# Designing a nanobody against a Flavobacterium toxin

Our target is a type II toxin-antitoxin system RelE/ParE family toxin from Flavobacterium.

Target sequence: MIRKVIISSKAQNSLVEIAGYIENKFSVNARIIFMKKFRDSVLIASENPKIFPLSLNDKKLHKCVVTKQTSFLYKFNPTKLEIISIFDTRQNPNKIKKDIK

Starting nanobody, numbered sequentially along the chain: QVQLVESGGGLVQPGGSLRLSCAASRSILGFMDTGWYRQAPGKERESVASHTFEETTKYADSVKGRFTISRDNAKNTVYLQMNSLKPEDTAVYYCTTSLAIFGLESWGQGTQVTVSS

Every structure and binding outcome here is a computer prediction, and none is a measurement.

## CDR1 and the target's Val16

We begin in the binder's CDR1 loop with Ser27Val, which yields a mutant predicted to grip the target less firmly than the starting design. Serine only grazes the target's Val16. With valine there is no reliable bound pose, so we have no new contacts to explain the loss. Our baseline, meaning the best design so far, remains the starting sequence.

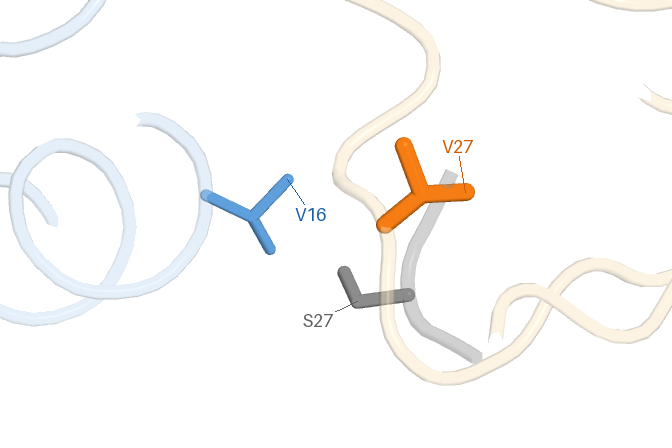
Ser27Val beside the target's Val16, with the old side chain in gray, the new one in orange and the target in blue. These views use one predicted model apiece and draw its polar contacts as dashes; the text goes by what most predictions agree on, which may be fewer bonds.

Next comes Phe31Val, and in predicted binding it outperforms the baseline. Phenylalanine lies against the target's Val16 and Met35, two hydrophobic residues on helices, and valine touches the same pair. Since the partners are unchanged, we can only infer that a compact side chain fits between them more comfortably than an aromatic ring. We carry Val31 forward.

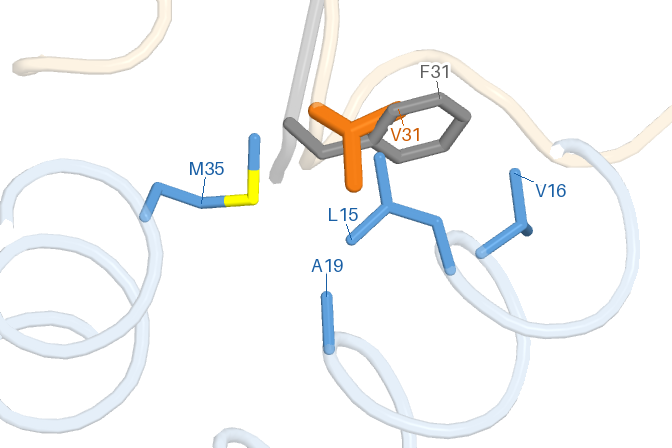
Phe31Val with the target's Leu15, Val16, Ala19 and Met35.

## CDR3 and CDR1 along the target's helices

With Leu99Ala in place in CDR3, the binder is predicted to roughly match the baseline. Neither leucine nor alanine makes lasting contact with the target. Elsewhere, the binder's Val31 and Phe102 both pick up the target's Leu15, while Phe102 lets go of the target's Ile83. The bulk of leucine seems dispensable, but removing it brings no clear gain, so Leu99 stays.

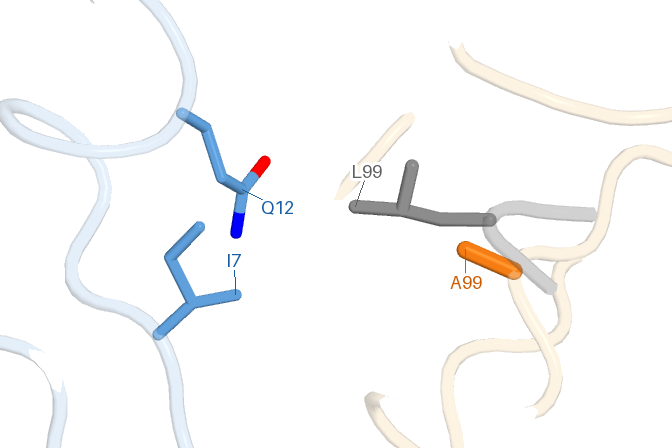
Leu99Ala with the target's Ile7 and Gln12.

In the Ile101Arg mutant, the binder's modelled hold on the target is about the same. Isoleucine rests against the target's Arg39 and Val42, whereas arginine gives up that packing and brings its positive charge close to that of Arg39. The binder's Phe102 shifts too, trading the target's Ile7 and Ile83 for Arg39 and Leu43. That rearrangement may let the loop absorb an awkward pairing of charges. We keep Ile101.

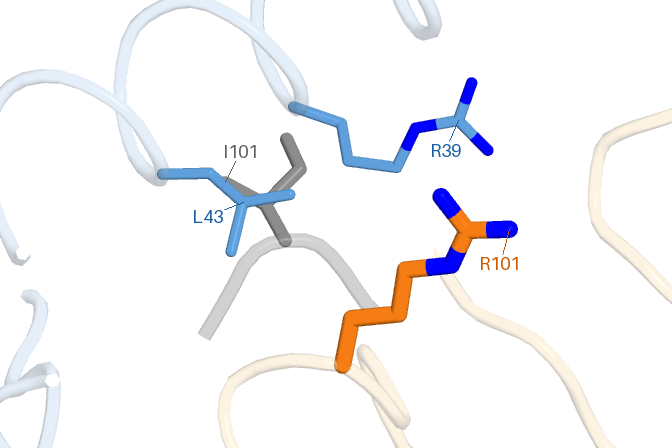
Ile101Arg near the target's Arg39 and Leu43, with the old binder laid onto the new pose.

Back in CDR1, Ile28Met yields a binder expected to grip about as firmly as the baseline. Isoleucine just brushes the target's Val16, and the longer, more flexible methionine settles against it. Notice that closer hydrophobic contact need not improve the prediction. The baseline retains Ile28.

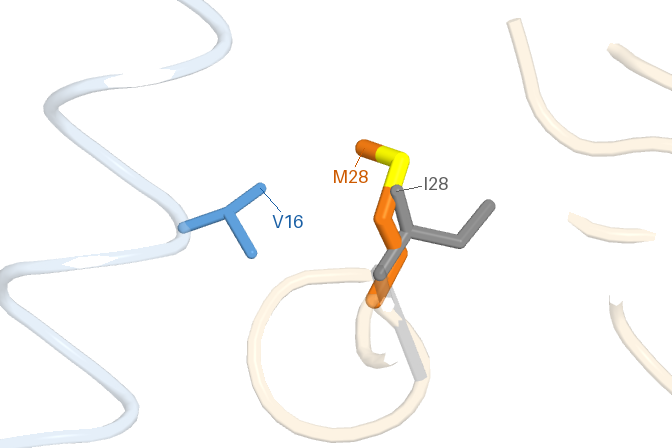
Ile28Met beside the target's Val16.

Now take Gly30Asp, which underperforms the baseline in computed binding. Glycine makes a backbone hydrogen bond with the target's Arg31, and aspartate preserves it. You might expect a salt bridge as well, but none appears, so the carboxylate may be giving up water for little return. The binder's Val31 gains the target's Leu15 and its Phe102 loses the target's Ile83, though both shifts also accompany the harmless Leu99Ala. We leave the aspartate behind.

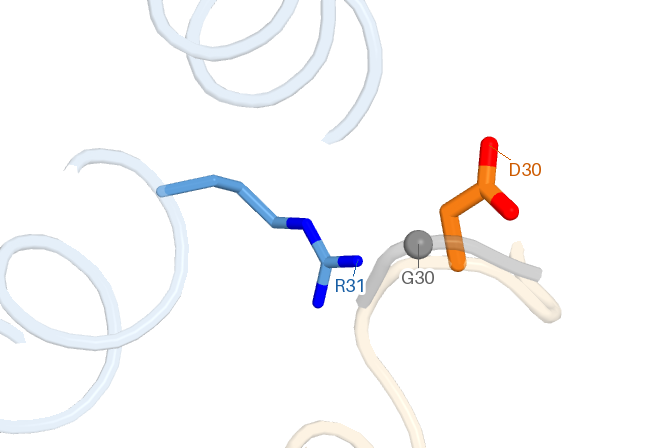
Gly30Asp beside the target's Arg31.

With Ile101Val in CDR3, predicted binding comes out about level with the baseline. Valine, one carbon smaller, loses isoleucine's packing against the target's Arg39 and Val42 and only skims Leu43. Again the binder's Val31 gains the target's Leu15, and Phe102 parts from the target's Ile83. With both arginine and valine tolerated, the exact packing at binder position 101 seems to matter little. Ile101 stays.

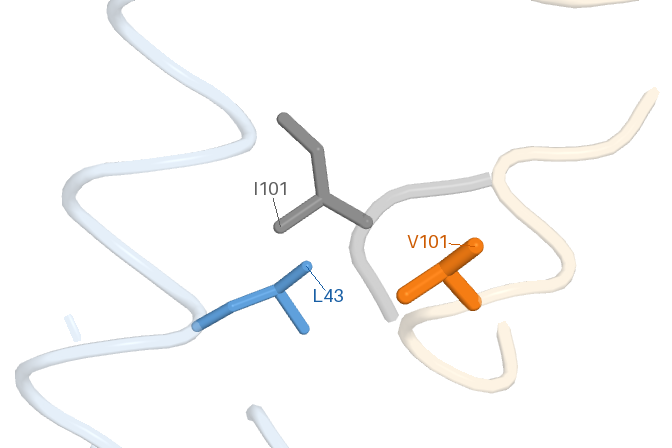
Ile101Val near the target's Leu43, with the old binder superimposed on the new pose.

## CDR2 and the inner part of CDR3

In the Phe53Trp mutant, the binder's predicted hold is stronger. Phenylalanine at this CDR2 position makes a backbone hydrogen bond with the target's Arg31 and leans on Met35 and Lys36. Tryptophan keeps all of that and also reaches the target's Ile32, which the binder's Glu54 stops touching. The larger ring system plausibly covers this face of the helix more completely. Trp53 joins Val31 in the baseline.

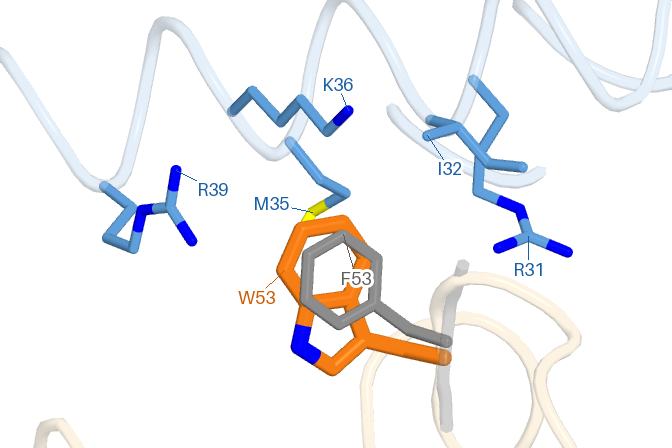
Phe53Trp with the target's Arg31, Ile32, Met35, Lys36 and Arg39.

In CDR3, Leu99Gly yields a binder modelled to grip the target less firmly. Neither residue has a steady partner on the target, but the binder's Phe102 loses its packing against the target's Val5, Phe38 and Ile83. Remember that alanine is tolerated here. The likely difference is that glycine frees the backbone, so the loop no longer presents Phe102 properly to its hydrophobic patch. We keep Leu99.

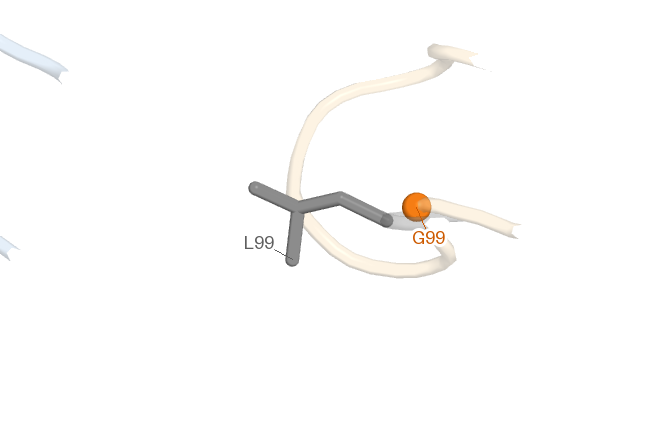
Leu99Gly, with no target residue close enough to be drawn.

Returning to CDR2, Trp53Ile falls far below the baseline in predicted binding. The backbone hydrogen bond with the target's Arg31 survives, as does contact with Met35, but isoleucine reaches neither Ile32 nor Lys36. Next door, the binder's Glu54 regains the target's Ile32 and loses its salt bridge to Lys36. A short, branched side chain apparently cannot span this surface, and it may unsettle its neighbor as well. Trp53 stays.

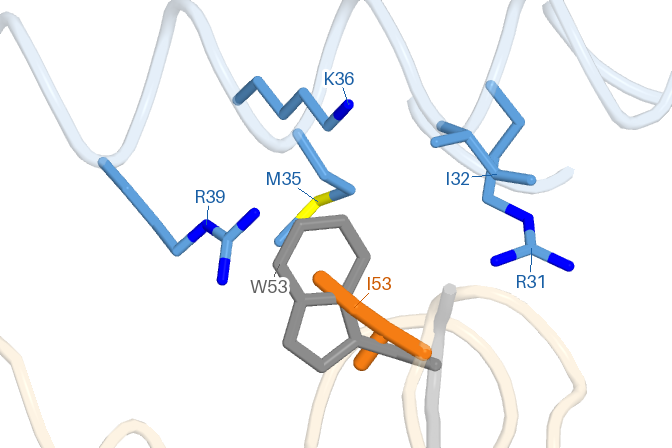
Trp53Ile with the target's Arg31, Ile32, Met35, Lys36 and Arg39.

## CDR1 between the target's Val16 and Arg31

With Ser27Ile in place, the binder is predicted to underperform the baseline. Isoleucine sits against the target's Val16, which serine hardly reaches, so the contacts alone do not explain the loss. Valine also fares worse here, which suggests that this part of the loop prefers a small polar residue to a branched hydrophobic one. Ser27 remains.

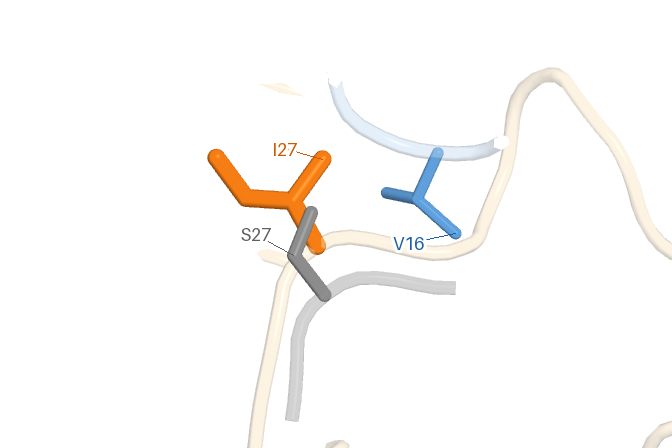
Ser27Ile beside the target's Val16.

In the Val31Tyr mutant, the computed hold on the target is weaker. Valine touches both Val16 and Met35 of the target, while tyrosine keeps only Val16. Its ring and hydroxyl are probably too much for the space between those two side chains, in keeping with the earlier preference for valine over phenylalanine. We stay with Val31.

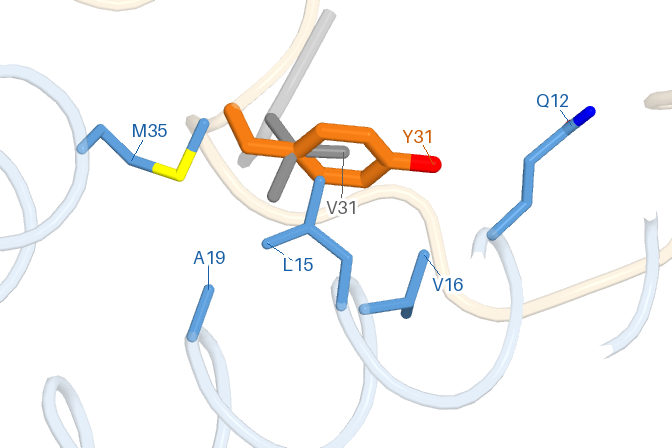
Val31Tyr with the target's Gln12, Leu15, Val16, Ala19 and Met35.

Val31Phe, which restores the starting residue, yields a binder predicted to grip far less firmly than the baseline. In place of valine's contacts with the target's Val16 and Met35, we get no trustworthy pose at all. Phenylalanine does reach both in the starting design, so its cost may depend on the binder now carrying Trp53. In either setting the predictions prefer valine, and we keep it.

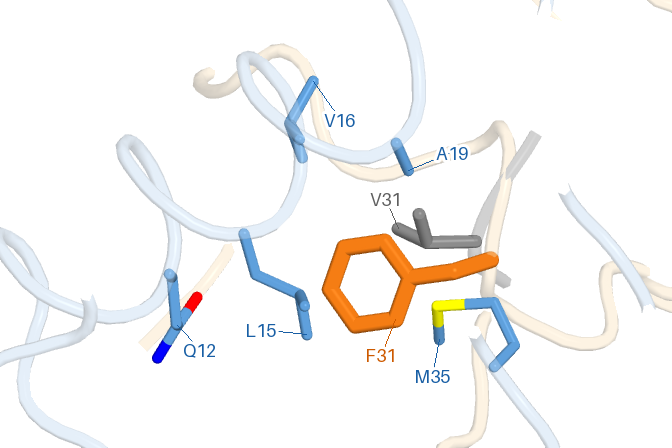
Val31Phe with the target's Gln12, Leu15, Val16, Ala19 and Met35.

Next is Gly30Ile, and in modelled binding it outperforms the baseline. Glycine's backbone hydrogen bond with the target's Arg31 gives way to side-chain packing against Val16, Glu23 and Arg31. The binder's Ile28 also settles onto the target's Val16, and its Glu55 onto the target's Ile32.

Why would a hydrophobic residue suit charged neighbors? Glutamate and arginine carry their charges at the ends of hydrocarbon stems, and isoleucine may lie along those stems, filling space that glycine leaves empty. That reading also fits the poorer prediction for aspartate. Ile30 enters the baseline alongside Val31 and Trp53.

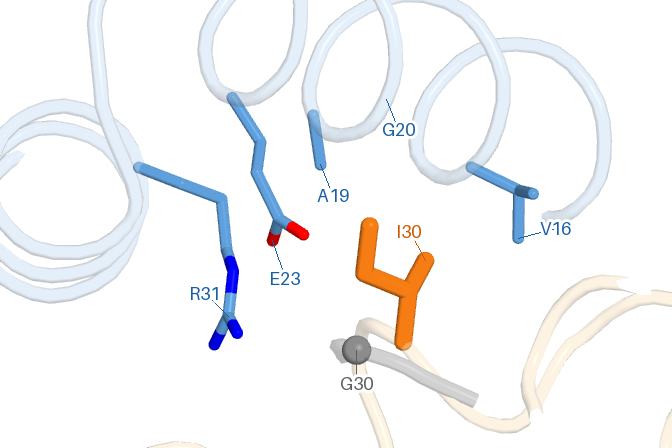
Gly30Ile with the target's Val16, Ala19, Gly20, Glu23 and Arg31.

## CDR2 and the start of CDR1

With Trp53Phe in place, predicted binding drops far below the baseline. Phenylalanine retains the backbone hydrogen bond with the target's Arg31 and the contacts with Met35 and Lys36, but loses Ile32. That target residue also exchanges the binder's Glu55 for Glu54. New packing, of the binder's Arg26 against the target's Gln12 and of Phe102 against the target's Val42, does not make up the difference. Of the three residues tried at position 53, only tryptophan reaches the target's Ile32, a likely source of its advantage. Trp53 stays.

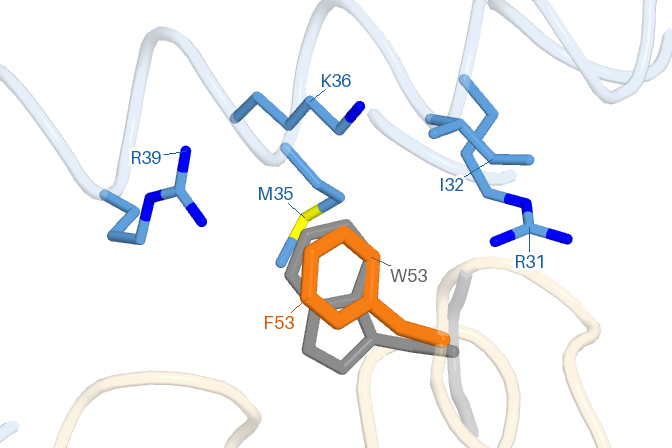
Trp53Phe with the target's Arg31, Ile32, Met35, Lys36 and Arg39.

In the Arg26Gln mutant, the binder's expected hold is essentially unchanged. Arginine, at the start of CDR1, forms hydrogen bonds with the target's Gln12 and Asn13, and the shorter glutamine makes only glancing contact with them. Meanwhile the binder's Ile30 gains the target's Ala19. Perhaps that compensates, or perhaps the hydrogen bonds add little because water competes for them. We retain Arg26.

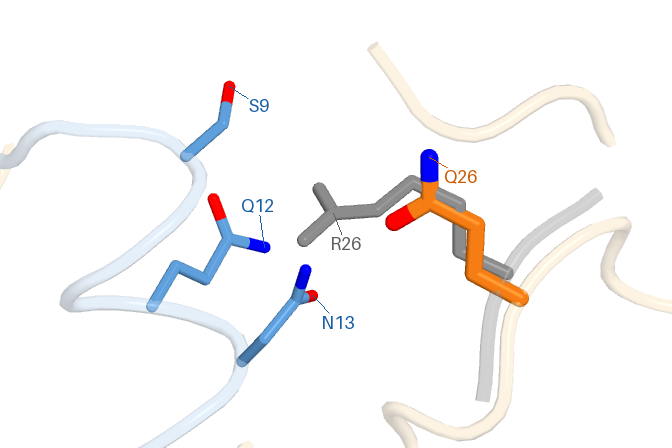
Arg26Gln with the target's Ser9, Gln12 and Asn13.

## The whole interface

The best design overall is Gly30Ile + Phe31Val + Phe53Trp. It is predicted to bind far better than the starting nanobody, and its interface is modelled with confidence.

Final sequence: QVQLVESGGGLVQPGGSLRLSCAASRSILIVMDTGWYRQAPGKERESVASHTWEETTKYADSVKGRFTISRDNAKNTVYLQMNSLKPEDTAVYYCTTSLAIFGLESWGQGTQVTVSS

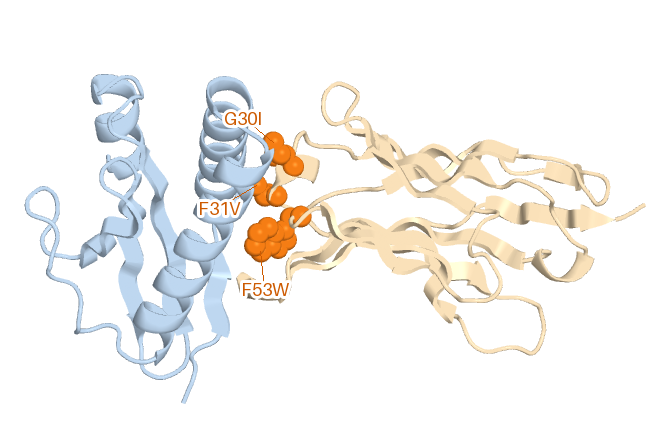
The whole final complex, with the target in pale blue, the binder in pale orange and the side chains that differ from the start as orange spheres.

So what does this target want from a binder? The predictions favor hydrophobic side chains sized to their sites. At binder position 53 that means the broad ring of tryptophan, spanning the target's Ile32, Met35 and Lys36. At position 31 it means a compact valine, among the target's Leu15, Val16 and Met35. At position 30 it means an aliphatic residue such as isoleucine, reaching the target's Val16, Glu23 and Arg31.

Around these, the binder's Phe102 rests against the target's Val5, Ile7, Phe38 and Ile83, and the binder's Glu54 and Glu55 form salt bridges with the target's Lys36 and Arg31, respectively. They look worth preserving, although no substitution tests them directly. Binder positions 26, 28 and 101 tolerate the replacements tried, without clear benefit.

The predictions steer us away from aromatic rings at binder position 31, smaller side chains at 53, aspartate at 30 and branched hydrophobic residues at 27. They also disfavor glycine at 99, where leucine or alanine seems to support the loop without steadily touching the target.